Mutating an antibody Fv against an Hfq-related protein

The binder covered a patch of strands and loops on an Hfq-related domain-containing protein from Synechococcales. The strands presented aliphatic side chains, and around them lay an acidic loop, the C-terminal tail and a few basic residues.

Target sequence: MEPSSFDPSLPSIRLLQTWIREKKILSLELSEGRRLIGVLIWQDQHCLALQPSDSDDPVLISRSAMLLVRPLPRGL

Starting Fv: VH: QVQLQESGPGLVKPSQTLSLTCSFSGFSLTTLFKSNGWIRQPSGKGLEWLAYISYKDDKAYNPSLKSRLTISKDTSKNQVSLKITSVTAADTAVYFCARIKPVIITYWGQGTLVTVSS VL: DIQMTQSTSSLSASVGDRVTITCRASQRISGYLAWYQQKPGKAVKLLIYYSFLLRSGVPSRFSGSGSGTDYTLTISSLQQEDFATYFCQQSYTDSYTFGQGTKLEIK

Here is the predicted structure of the unmutated complex.
């Protein structure tokens, strides 16, 4: 028997969900040195969905490919 | 293929209303977190942001021009329009439409010259 | 408003040269700096965003760097097609502002 495939109580999941809700502009560092900037649309157990700044097409990012995710602060 | 095409009057008399339309292809006006808008460049001068309208109809205007600007979109025609009221010679410029994503301008049109002259 | 200054209005260089164009902000902008290429009769083209990220499809000879208030665009080996005006833009605030532009002329 599998419990929910997505555990919203995990601190990492809660933080990501907050950033999705707040429409934060994020910087994502991926394996092999690739970096993306964009806004998260949704997440599930395996992936984040990102609307990238440099493309109209959303991308799915495997959680296992992420090294660092952080918001990009903006001025007032 | 993404294309942005401005359509404007070419010549407008002072005190009249300048109307511009941008037609888009290769993307939707409803794409999440994207905006479309207008930038102008007077001859020999710098670029100036005018207005944008978001995927969910939020609008932003350059504060120095806000009282004269109206931006709108028609999602069924895939068009964004700008009106500038009470034009003067200072409004003579090349007008660009643009695809704006958070923090960058990813696509620009080729620009359309509008001259304000008697 | 944040003033963006490109102190050099024009540059002359030869094909194959390394060219650097500078842009200074009137306050720190935390890397929210984009570079655009403008050619007569052509749509303006985004080259670099977030100070150093190369837009997909832009040749790798273009690069960006900088932090705080001082930013640069570098073309490592100038090509004939790189004759254009280059301008920077800050997006640290929603009141986007642009540099005055640097015209790159090929000798």

HC and LC mark the binder's heavy and light chains, each numbered sequentially rather than by an antibody scheme, and residues without either label are the target's. All structures and outcomes here were computed, and none was tested at the bench. Each round mutated the working design, meaning the best one up to that point.

Round 1 combined HC Y55W with LC Y32E. HC Y55 only grazed K23, whereas LC Y32, in CDR-L1, lay against L72, P73 and R74 and hydrogen-bonded to the tail's backbone. The pair scored below the working design. No reliable pose emerged, and the lost tyrosine on the tail seemed the likelier cause, though the mutations were not separated.

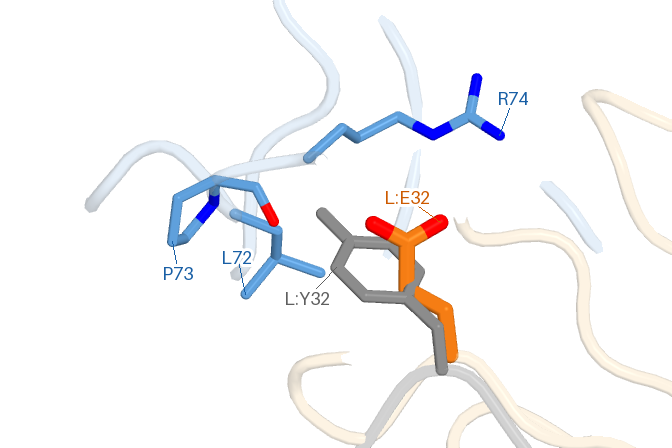
LC Y32E overlaid on the earlier pose, with the old side chain gray, the new one orange and target L72, P73 and R74 blue. In every panel, a dashed line is a polar contact in that particular model; the text goes by what most predictions agree on, which may be fewer bonds.

Round 2 paired LC Y32D, at the same tyrosine, with LC S91L, at a CDR-L3 serine whose backbone hydrogen-bonded to R74. This also scored lower. The complex could not be placed with confidence, perhaps because a short carboxylate could not replace the ring's packing.

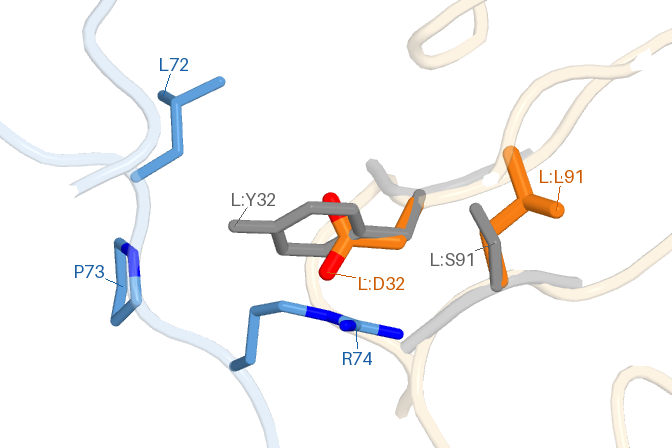
LC Y32D and LC S91L overlaid on the earlier pose, beside target L72, P73 and R74.

In round 3, LC D94W replaced the CDR-L3 aspartate that formed a salt bridge with R74. The variant scored below the working design. Its pose was uncertain, but bulk was apparently no substitute for the charge pair.

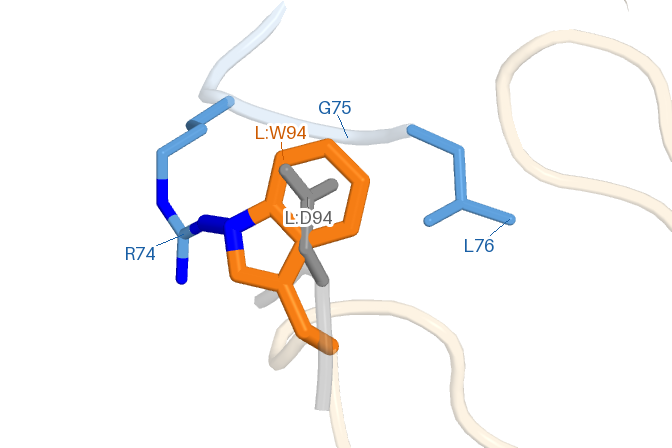
LC D94W with target R74, G75 and L76.

Round 4 made LC L53D in CDR-L2, where the leucine rested on R35 and I37. It scored about level with the working design and was not kept. The aspartate formed a salt bridge with R35, and HC V103 picked up I25, so the gains may simply have offset the leucine's lost packing.

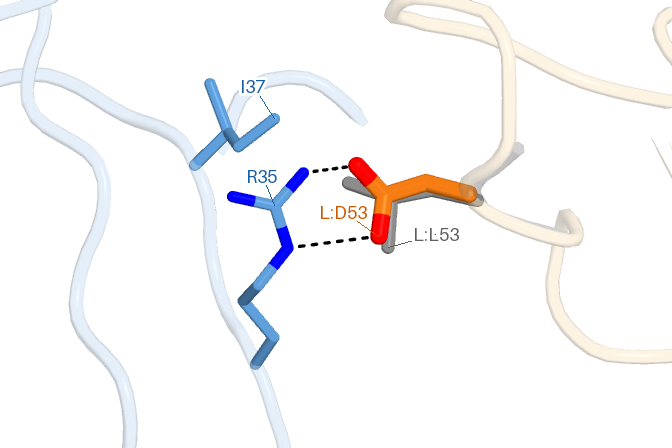
LC L53D with target R35 and I37.

LC Y32R and LC Y50F came together in round 5. The first tyrosine lay along the tail, and the second spanned I37 and L72. The result scored below the working design, with no dependable pose. Phenylalanine kept the ring, which made the arginine the more plausible culprit without clearing the lost hydroxyl.

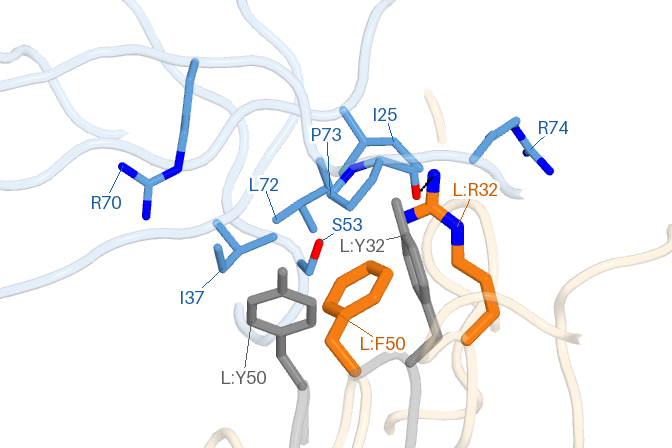
LC Y32R and LC Y50F with target residues including I37, L72, P73 and R74.

Round 6 introduced HC K34R and HC I104Q. The CDR-H1 lysine leaned on Q51 and hydrogen-bonded to the backbone of P52 and S55, while the CDR-H3 isoleucine touched S53. Together they scored lower. The binding mode was left unresolved. Arginine may have fitted the lysine's backbone site poorly, but either mutation could have contributed.

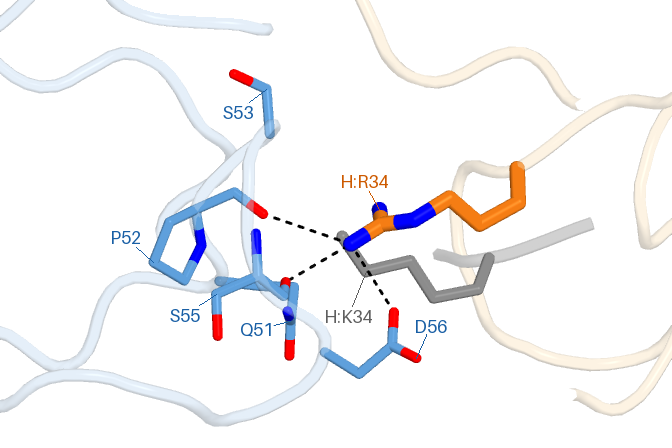
HC K34R with target Q51, P52, S53, S55 and D56.

Round 7 tested LC Y49T, at a framework tyrosine that contacted I37 and D54 and hydrogen-bonded to the latter. It scored below the working design. There was no trustworthy pose to inspect, but threonine was probably too short to reach those partners.

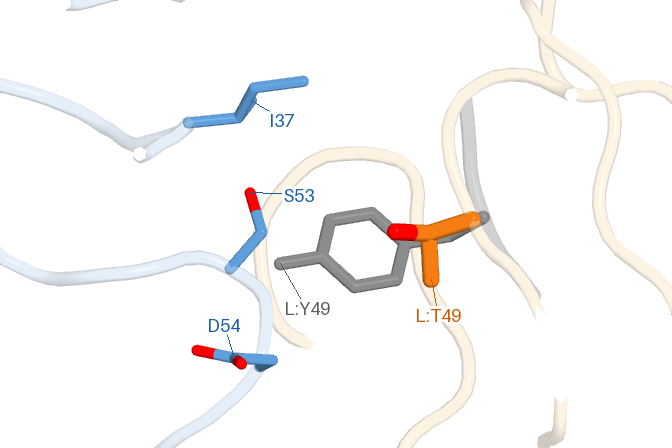
LC Y49T overlaid on the earlier pose, beside target I37, S53 and D54.

In round 8, LC Y32L alone replaced the tyrosine on L72, P73 and R74. Leucine scored lower too, and gave no settled pose. With acidic, basic and aliphatic replacements all faring poorly, the tail seemed to favor a flat ring, its hydrogen-bonding hydroxyl, or both.

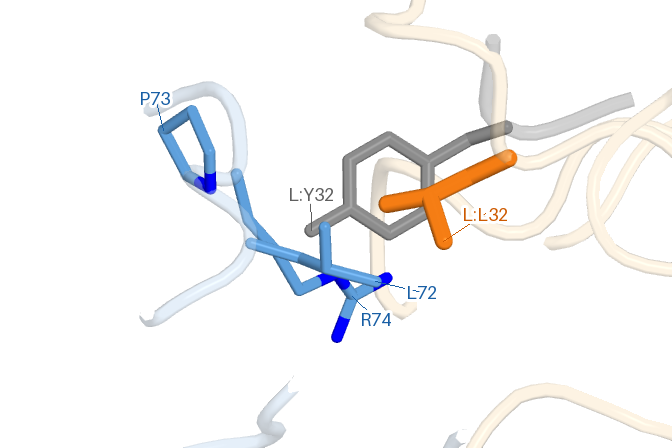
LC Y32L overlaid on the earlier pose, beside target L72, P73 and R74.

Round 9 changed the salt-bridge partner of R74 to its amide, LC D94N. This scored below the working design, still the starting Fv. The pose was again unreliable. Since asparagine is nearly the size of aspartate, this and the tryptophan result both pointed to the missing charge.

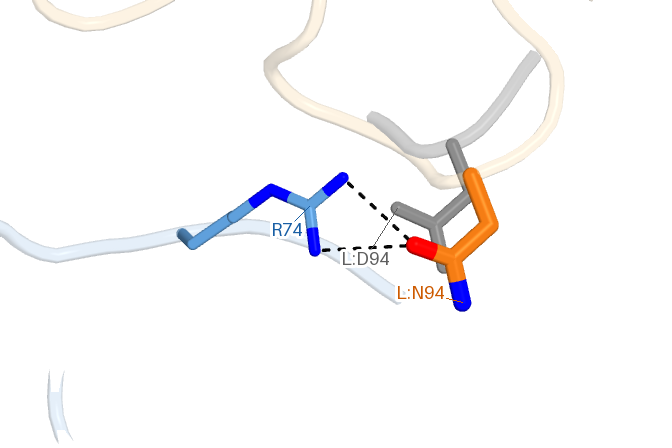
LC D94N with target R74.

Round 10 made HC K56D in CDR-H2, where the lysine sat near the similarly charged K23. It scored above the starting Fv and became the working design. The aspartate formed a salt bridge with K23 and HC Y55 gained a hydrogen bond to it, although HC F27 lost contact with target D56. Turning repulsion into attraction was the likely benefit.

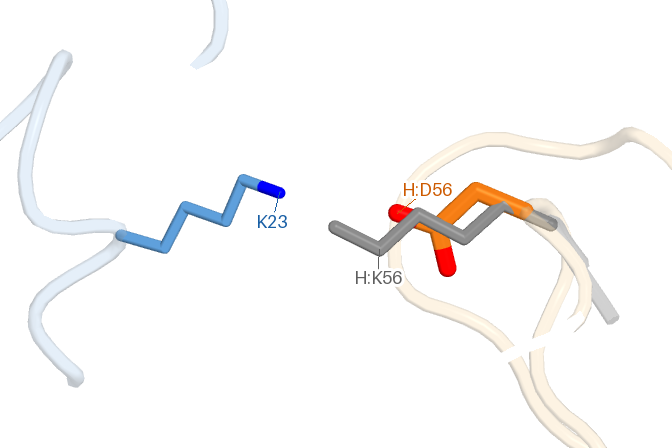
HC K56D with target K23.

Round 11 combined HC K34N with LC T93W. The lysine held Q51 and the backbone of P52 and S55, while the threonine touched G75 and bonded to R74 through its own backbone. The variant scored below the new working design. The asparagine merely brushed Q51 and target D56, the tryptophan hardly met L76, and HC L32 lost a backbone hydrogen bond to Q51. Contacts thinned at both sites, so either could have been responsible.

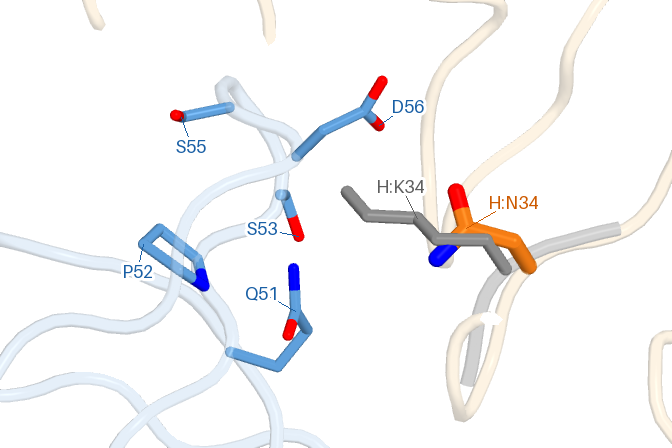
HC K34N with target Q51, P52, S53, S55 and D56.

Round 12 brought HC K101G and LC F52D. At this stage the CDR-H3 lysine rested against S53, and the CDR-L2 phenylalanine against R35. The pair scored far above the working design, and both were carried forward. LC D52 made a salt bridge with R35. The glycine scarcely touched S53, but HC P102 now packed there, HC K34 bonded to the S53 backbone, and HC F27 regained target D56. The new charge pair and a closer fit around the acidic loop may both have helped, but neither mutation was tested alone.

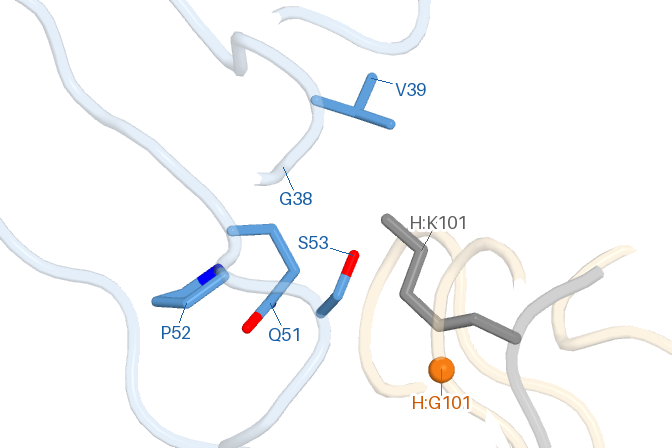
HC K101G with target G38, V39, Q51, P52 and S53.

In round 13, HC P102T accompanied HC I104Q. The proline contacted V39 and S53, with a backbone hydrogen bond to the latter, and the isoleucine lay against S53 and D54. This variant scored above the working design and replaced it. Both new side chains hydrogen-bonded to S53, as did the HC V103 backbone. Packing shifted too: HC T102 reached I25, HC V103 traded R74 for I37, and HC T31 met target D56, while HC F33 lost I41 and HC T106 lost D54. Polar partners probably suited the serine better. HC I104Q had also appeared in round 6, suggesting that the trouble there lay with HC K34R or with the different surroundings.

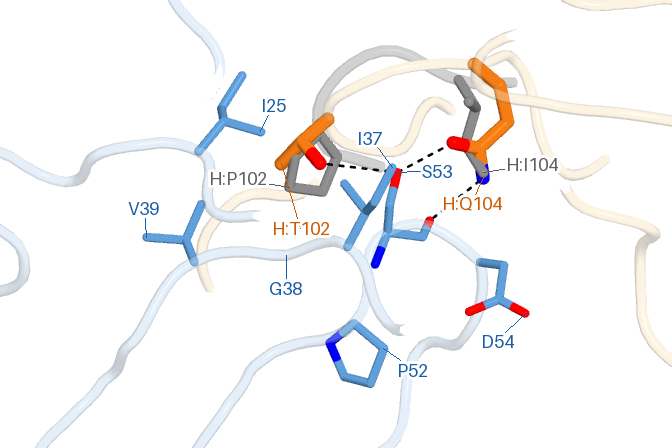
HC P102T and HC I104Q with target residues including I25, I37, V39, S53 and D54.

Round 14 joined LC Y50Q to LC Y96T. The first tyrosine covered I37 and L72, and the second only skimmed R74. The combination scored below the working design. Glutamine kept little contact with I37 and L72, and threonine just reached L76. New contacts from HC T106 to the acidic loop and from LC Y49 to I37 apparently did not compensate. Lost aromatic packing at LC position 50 was a plausible, unisolated cause.

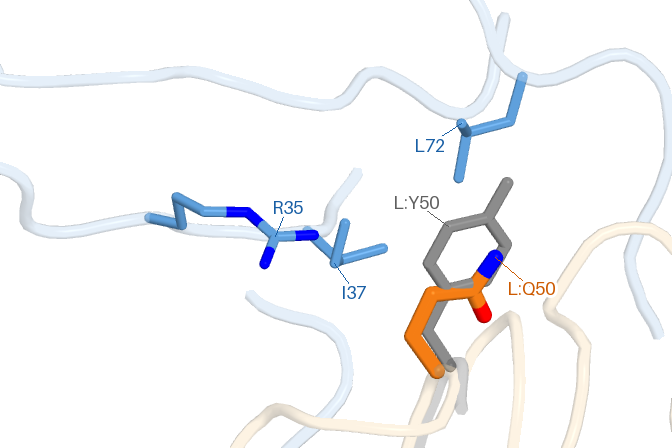
LC Y50Q with target R35, I37 and L72.

Round 15 lengthened the acid paired with R35 through LC D52E. It scored on a par with the working design, which stayed unchanged. Glutamate preserved the salt bridge, suggesting that charge mattered more than reach.

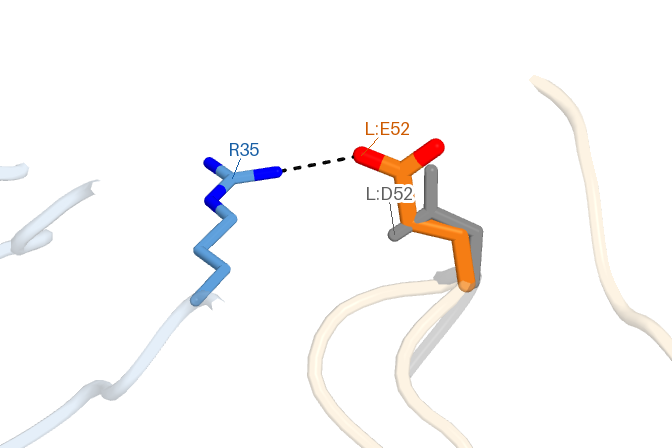
LC D52E with target R35.

The best design overall came from round 13 and scored far above the start, with a confidently predicted interface. It carried HC K56D, HC K101G, HC P102T, HC I104Q and LC F52D.

Final Fv: VH: QVQLQESGPGLVKPSQTLSLTCSFSGFSLTTLFKSNGWIRQPSGKGLEWLAYISYDDDKAYNPSLKSRLTISKDTSKNQVSLKITSVTAADTAVYFCARIGTVQITYWGQGTLVTVSS VL: DIQMTQSTSSLSASVGDRVTITCRASQRISGYLAWYQQKPGKAVKLLIYYSDLLRSGVPSRFSGSGSGTDYTLTISSLQQEDFATYFCQQSYTDSYTFGQGTKLEIK

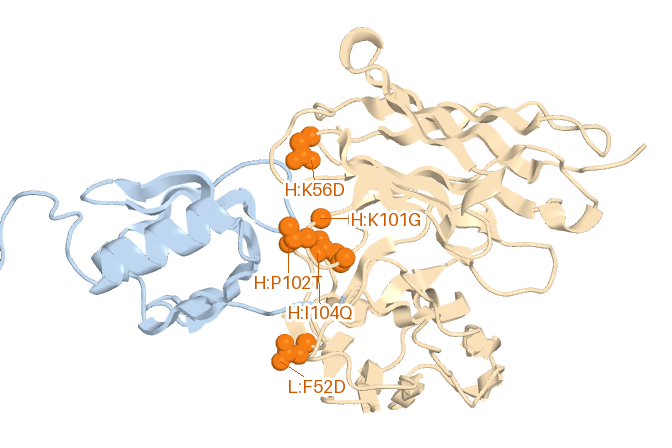
The final complex, with the target pale blue, the binder pale orange and side chains that differ from the start as orange spheres.

Taken together, the predictions favored acids opposite the target's basic residues: aspartate at LC 94 for R74, either acid at LC 52 for R35, and aspartate at HC 56 near K23. That last salt bridge was not among the final model's contacts, so removing the lysine may have mattered most. They also favored tyrosines at LC 32 on the tail, LC 49 at D54, and LC 50 over I37 and L72. Around the acidic loop, the preferred arrangement had HC K34 bonding to the backbone, HC R99 paired with target D56, and a small HC G101 alongside polar HC T102 and HC Q104 facing S53. The changes to avoid, by these predictions, were putting positive charge beside K23, neutralizing LC D94, stripping the rings from those tyrosines and, less certainly, replacing HC K34.